# Side-chain swaps in a minibinder against a putative aldolase

The target is a putative 4-hydroxy-4-methyl-2-oxoglutarate aldolase.

Target sequence: MWKTTDLCDEFENELQICRQPFRSFGKKEQFHGKIATVKVKDDNVLVKEGLQTLPEGTVLVVDGGASTNCALLGDNLAAIAEERKLAGIIVNGYVRDSSELKNINIGILALGTMPNRSVKEGKGERNISLQFGQVEWKPDEYVYVDEDGVIISDKSLHR

Starting minibinder sequence: LREQLREVLRMVRERGVRAMTAAFTRLQLLYDRGPGVTADHVAEFIAALERRGLYGDEDFRELLEFAKAYRREVARRAAQ

A model of the two together, with the target as the first chain:
């Protein structure tokens, strides 16, 4: 089983290390997958669209701009991701239903919790490069997450 | 297929809104995998939701609206 520490030791100059102080909310504390991206502002319609359409094994990376105005994800949307067997969801922003999220068998990272819902206007953009945590998140690159960190590579780092 | 559709309906009948969302997601995945799921199957799912009638729950209302739109899309694709 891979660990981010071992991957950093082996691939030192071939990966990015995310600096965002994420908390783990899902049942899986270790996960990896191919990156899909979405950028939103206080509006989770495109987050839902991604969760409803992305293939098995994907990690959806949501740039909410670290906004504290609302949650971008709750247990209902996370259930979609679990049923579709996504590997995880990484939110540069906030989530809700944290007690329920602990029972959802995917990786979920976020900055914290916020109890109120987003707006539903459908604004934002999918499938673009994102910039947060002092790293770049490109569609179809790979992310690896465990209790020690979050790393990104342009290629699969394990067999 | 028939057994998997029965389980989807059982989830709607017996569980809360999160499970109904998971059930609908499973129905969509069954449709994506090939022949078998029809607009009538989606209509049956919608009827099961309507029997639960949880219209005060925002997640339930969104699920119901999405399921109705999905039934129309499945019907449209079958009629091409």
């Amino acid at each position: 089983m891979w660990k981010t520490t071992d991957l950093c030791d082996e691939f030192e100059n071939e990966l990015q290390i995310c600096r965002q102080p994420f908390r783990s909310f899902g049942k899986k504390e270790q996960f990896h997958g191919k990156i899909a991206t979405v950028k939103v502002k206080d509006d989770n319609v495109l987050v839902k669209e991604g969760l409803q359409t992305l293939p098995e094994g994907t990690v959806l990376v949501v740039d909410g701009g670290a906004s504290t105005n609302c949650a971008l994800l709750g247990d209902n949307l996370a259930a979609i991701a679990e049923e579709r067997k996504l590997a995880g969801i990484i939110v540069n922003g906030y989530v809700r239903d944290s007690s329920e999220l602990k029972n959802i068998n995917i990786g979920i990272l976020a900055l914290g919790t916020m109890p109120n819902r987003s707006v539903k206007e459908g604004k934002g953009e999918r499938n673009i490069s994102l910039q947060f945590g002092q790293v770049e998140w490109k569609p179809d690159e790979y992310v690896y997450v465990d209790e020690d960190g979050v790393i990104i590579s342009d290629k699969s780092l394990h067999r | 297929l028939r057994e998997q559709l029965r389980e989807v309906l059982r989830m709607v009948r017996e569980r809360g809104v999160r499970a109904m969302t998971a059930a609908f997601t499973r129905l969509q995945l069954l449709y994506d995998r090939g022949p078998g799921v029809t607009a009538d199957h989606v209509a049956e799912f919608i009827a099961a939701l309507e029997r639960r009638g949880l219209y005060g729950d925002e997640d339930f209302r969104e699920l119901l609206e999405f399921a109705k739109a999905y039934r129309r899309e499945v019907a449209r694709r079958a009629a091409q």

Every complex described here is a computed model, and every binding outcome is a prediction rather than a measurement.

## 1. D59P

D59P, placed in the starting design, shifts predicted binding sharply for the worse. On the binder's helix 4, D59 rests against target N76 and forms a salt bridge with target R117. With proline there, the binder has no reliable placement on the target. Proline removes both the charge and a backbone NH, so a lost ion pair and a distorted helix could each contribute.

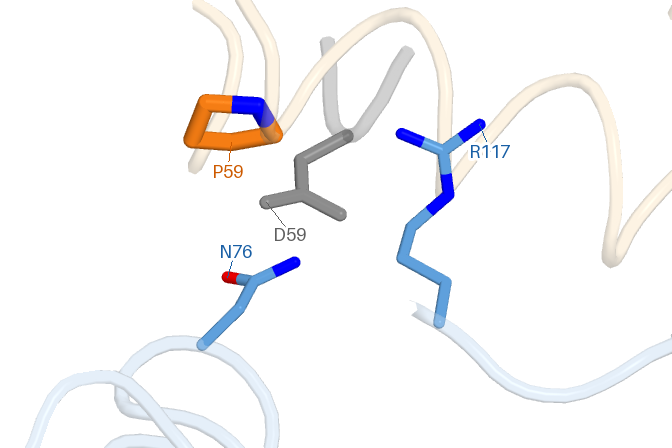
D59P beside target N76 and R117, with the old side chain in gray, the new one in orange and target residues in blue. Only one of the repeated predictions is pictured each time, with dashes for its possible hydrogen bonds; the discussion ignores those that don't recur across predictions.

## 2. D32E

After D32E, the predicted affinity for the target is higher. Binder D32, on helix 2, makes no consistent contact, whereas glutamate forms a salt bridge with target R84. The charge is unchanged, so the extra methylene probably supplies the reach that aspartate lacks. This variant becomes the working design.

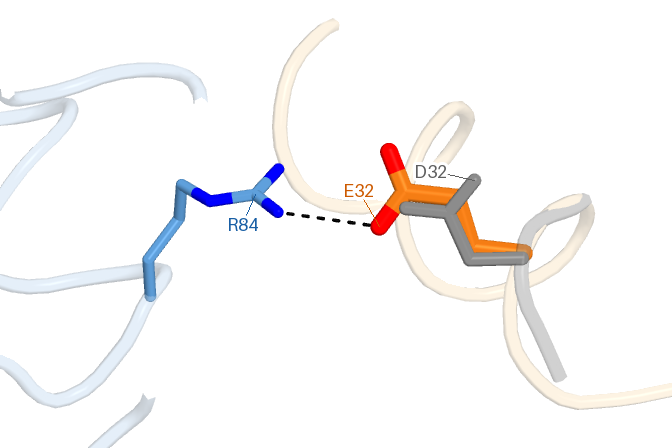
The D32E swap and target R84.

## 3. R26G

Here we examine R26G, and modeled binding is greatly diminished by it. R26, on the binder's helix 2, lies against target E83 and pairs with its carboxylate. Glycine can do neither, and the variant settles into no convincing binding mode. Its flexible backbone may also loosen the helix, an effect this swap cannot separate from the loss of the side chain.

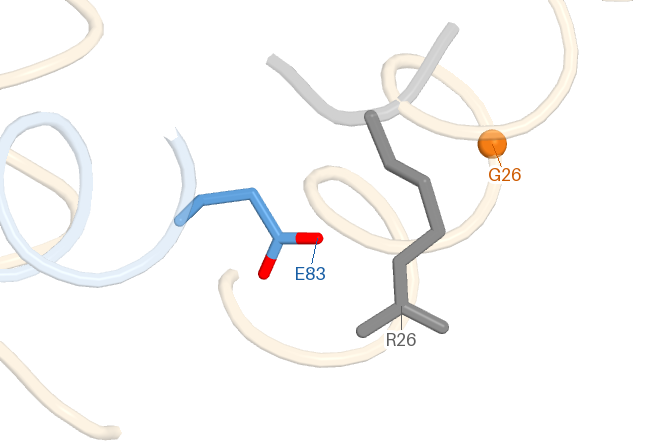
R26G overlaid on the working design's pose, with target E83.

## 4. R18K

Think of R18K as a major downgrade to predicted binding. From helix 2, binder R18 leans on target D75 and A79, forms a salt bridge with D75 and donates a hydrogen bond to the backbone of target E100. Lysine keeps the charge, yet the modeled complex becomes uncertain. The site seems to need arginine's longer reach or its flat guanidinium, which can donate hydrogen bonds in several directions.

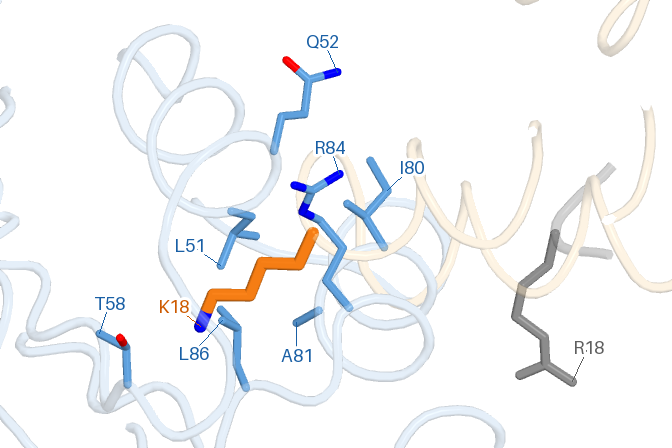
R18K superimposed on the working design's pose, with target residues including L51, Q52, I80 and R84.

## 5. F66R

Expected binding after F66R: much reduced. The ring of binder F66, on helix 4, sits against target Q52, and with arginine in its place there is no dependable docking to inspect. One helical turn away, binder E62 pairs with target K48, so a plausible reading is that the new positive charge lands too near that lysine.

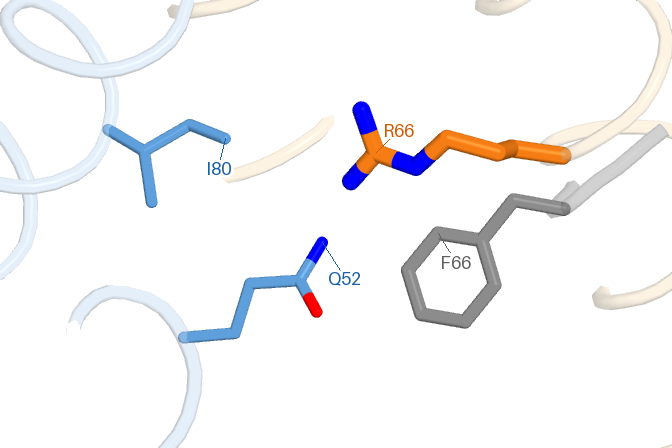
The F66R swap with target Q52 and I80.

## 6. T21I

Putting T21I into the working design moves computed binding in a strongly unfavorable direction. Binder T21, on helix 2, nestles against target N76 and I80 and hydrogen-bonds to N76. Isoleucine still touches both but has no hydroxyl for that bond.

The change also spreads. Binder D59 trades its packing against N76 for a hydrogen bond, binder R18 loses its bond to the target E100 backbone, and binder E58 no longer packs against target R117. A small polar residue apparently fits here better than a larger, nonpolar one.

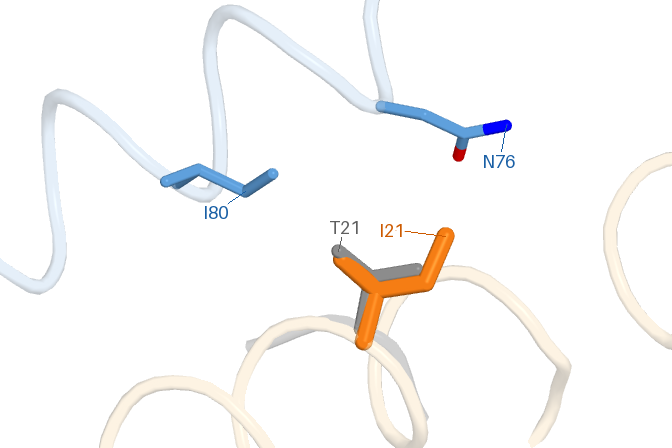
The T21I swap alongside target N76 and I80.

## 7. L29Y

After L29Y, the modeled affinity is far lower. L29, on the binder's helix 2, rests against target E83 and R84, whose side chains offer nonpolar stems beneath their charged tips. The tyrosine variant cannot be placed with confidence. Its long, rigid ring may be too much for a space that leucine fills comfortably.

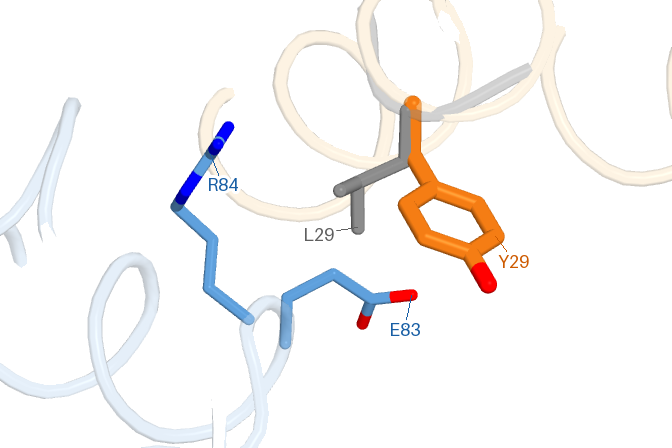
L29Y laid over the working design's pose, with target E83 and R84.

## 8. R26I

The swap here is R26I, and predicted binding is severely weakened by it. Isoleucine offers hydrocarbon surface but nothing to replace the arginine's salt bridge to target E83, and no well-defined complex emerges. Since a bulky residue fails as glycine does, backbone flexibility is unlikely to be the whole explanation at this position.

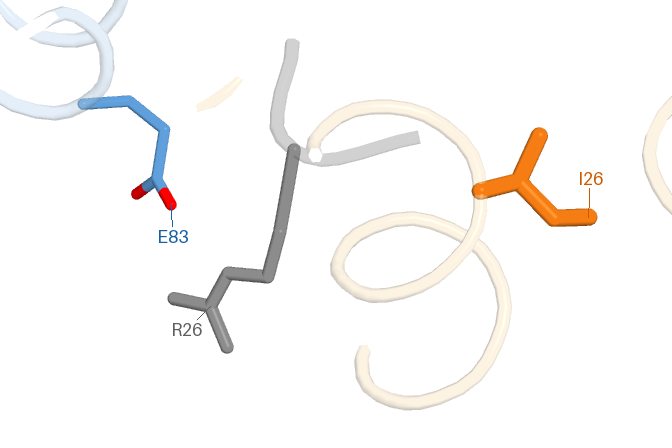
R26I and target E83, shown in the working design's pose.

## 9. R72E

R72E is best read as a neutral swap for predicted binding. Binder position 72 lies on helix 4, beyond the stretch that meets the target, and neither arginine nor glutamate makes a lasting contact from there. That probably explains why even a charge reversal matters so little. The working design keeps R72.

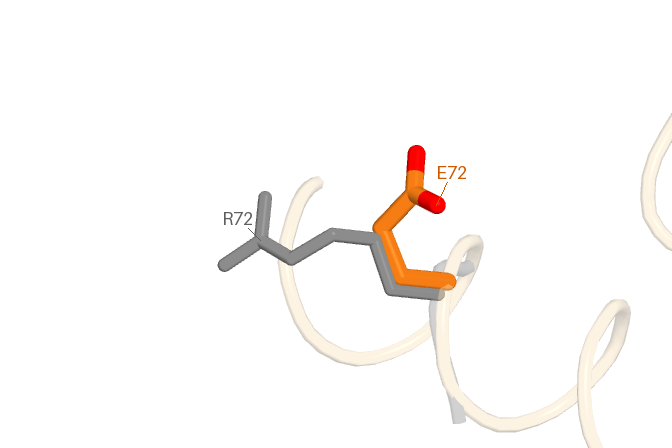
The R72E swap, with no target residue near enough to draw.

## 10. E32Q

Computed binding after E32Q: sharply reduced. Glutamine has about the length of glutamate but no charge to pair with target R84, and the binder's placement becomes unreliable. The missing salt bridge does not fully explain this, because the starting design docks with an aspartate that also lacks it. Negative charge at binder position 32 may help even without a steady contact.

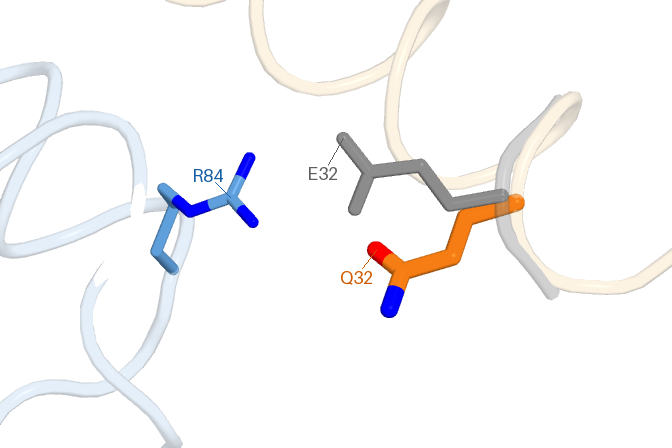
E32Q overlaid on the working design's pose, with target R84.

## 11. R26Y

R26Y, introduced into the working design, sets predicted binding back a long way. Tyrosine is large and can donate a hydrogen bond, but it cannot reproduce arginine's ion pair with target E83, and the model gives no trustworthy arrangement of the two chains. Glycine, isoleucine and tyrosine differ widely in shape, which points to their shared lack of positive charge.

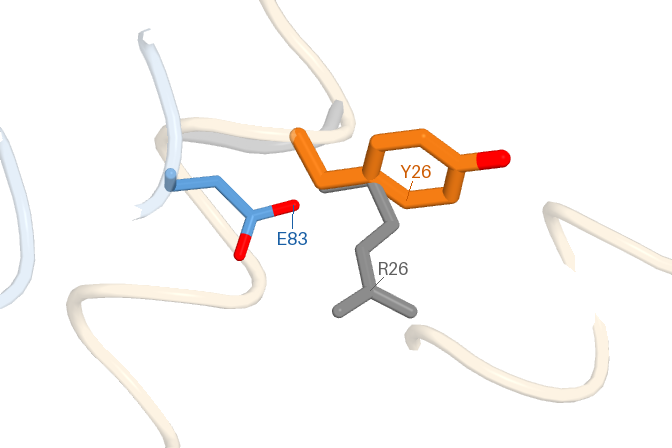
R26Y superimposed on the working design's pose, beside target E83.

## 12. V17Q

With V17Q, the expected affinity is much lower. Binder V17, on helix 2, only grazes target N76, yet glutamine leaves the binding mode unresolved. So slight a contact does not explain so large a loss. Valine may matter for the binder's own packing, or for positioning its neighbors R18 and T21.

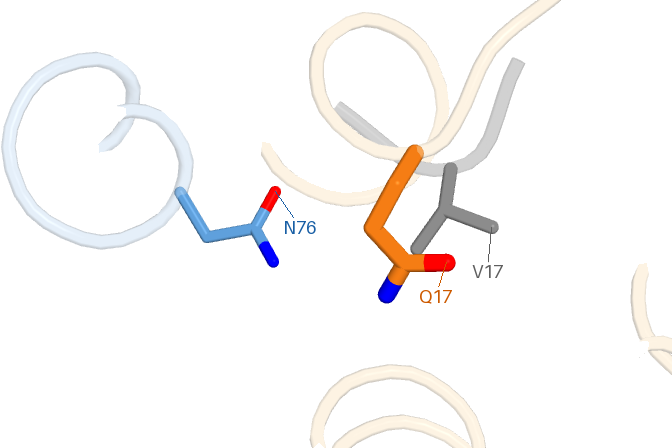
The V17Q swap near target N76.

## 13. F66N

Consider F66N, by which modeled binding is diminished. The phenylalanine's contact with target Q52 is lost, and the shorter asparagine merely brushes target K48. The binder appears to give up useful packing without gaining a firm polar interaction in return, and the working design retains F66.

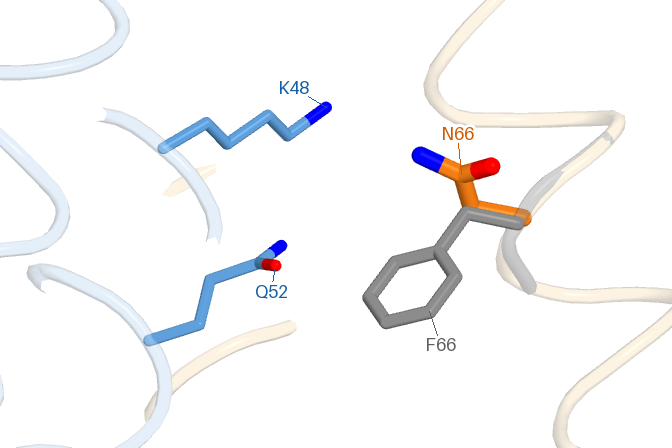
The F66N swap with target K48 and Q52.

## 14. V17L

V17L amounts to a steep downgrade in computed binding. Valine's light touch on target N76 gives way to a complex too uncertain to interpret. Leucine is also hydrophobic, so polarity alone cannot account for both results at binder position 17. Leucine and glutamine are both longer than valine and lack its beta branch, suggesting that compact shape matters, though the contacts do not show why.

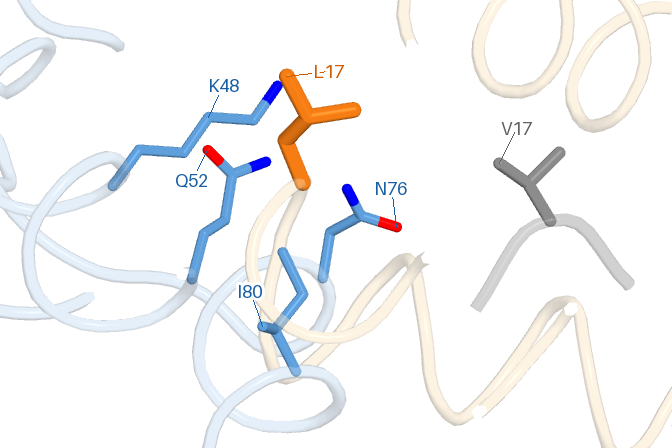
V17L laid onto the working design's pose, with target K48, Q52, N76 and I80.

## 15. F66Q

Predicted binding after F66Q: essentially unchanged. Glutamine gives up the ring's packing against target Q52 but forms a hydrogen bond with target K48, presumably because it reaches farther than asparagine. The gain and the loss seem to cancel, and the swap is not carried forward.

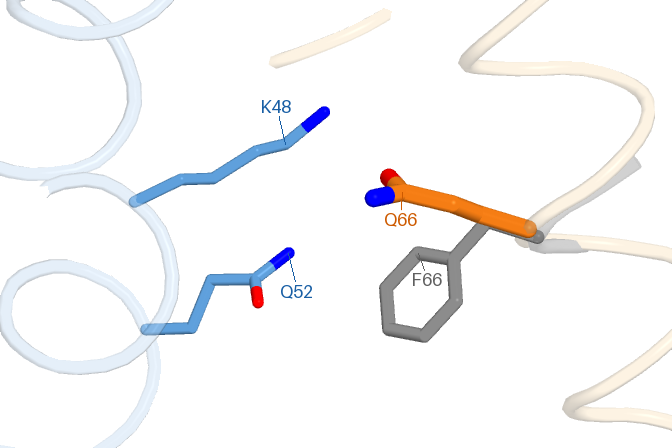
The F66Q swap beside target K48 and Q52.

## 16. F66D

F66D, placed in the working design, shifts predicted binding strongly for the better. In place of the ring's contact with target Q52, aspartate forms a salt bridge with target K48, which also keeps its pairing with binder E62.

Charge offers a consistent reading of this position. Asparagine is nearly the same size as aspartate but neutral, and loses ground; glutamine breaks even with a hydrogen bond; positively charged arginine fares worst. F66D joins D32E in the working design.

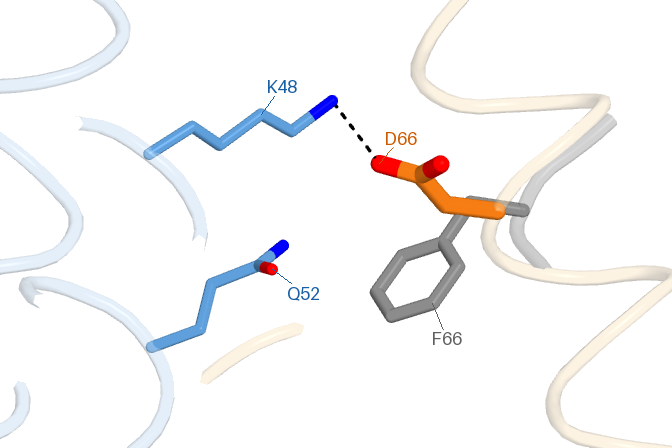
The F66D swap, drawn with target K48 and Q52.

## 17. R26Y with D66 present

After R26Y in this updated working design, the computed affinity is far lower. This time the complex can be interpreted: tyrosine hardly reaches target E83, where arginine both packs and forms a salt bridge. Binder R18 also loses its salt bridge to target D75, suggesting that the disturbance travels along helix 2. D66 may help keep the binder docked, but it does not make up for losing R26, so the arginine stays.

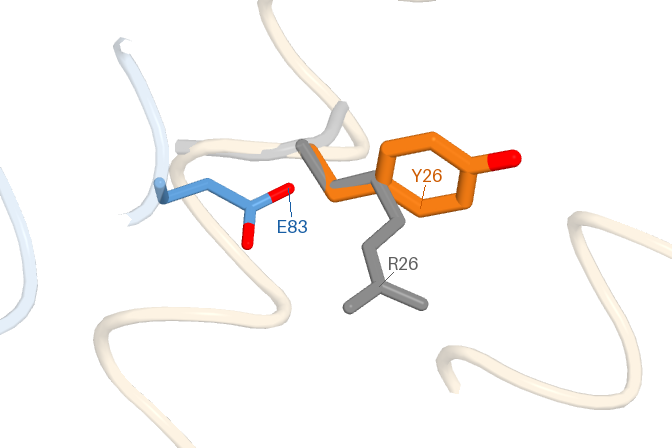
The R26Y swap next to target E83.

## The resulting design

The best design overall carries D32E and F66D. It is predicted to bind far better than the starting design, and its interface is modeled with confidence.

Final sequence: LREQLREVLRMVRERGVRAMTAAFTRLQLLYERGPGVTADHVAEFIAALERRGLYGDEDFRELLEDAKAYRREVARRAAQ

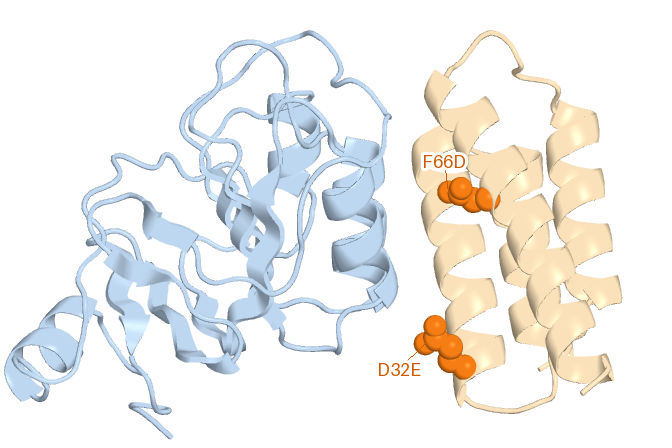
The whole final complex, with the target in pale blue, the binder in pale orange and the side chains changed by D32E and F66D as orange spheres.

## What this target wants from a binder

The predictions favor a largely polar interface on helices 2 and 4, with charges matched to the target in both sign and reach. On helix 2, that means arginine at binder positions 18 and 26, facing target D75 and E83, and glutamate at 32, long enough to meet target R84. Among these, binder T21 supplies a hydroxyl for target N76 while resting on I80, and binder T25 and L29 lie against target E83 and R84. Compact valine is preferred at binder position 17, for reasons the contacts leave open.

On helix 4, the models favor acidic side chains. Binder E58 and D59 pair with target R117, while binder E62 and D66 pair with target K48. T25, E58 and E62 are never swapped, so the case for them rests on their modeled contacts alone.

The predictions argue against lysine at binder position 18, uncharged residues at 26 or 32, proline at 59, and arginine or asparagine at 66. They also disfavor the larger side chains tried at 17, 21 and 29. Both predicted gains come from placing a carboxylate within reach of a basic target residue while leaving the existing salt bridges intact.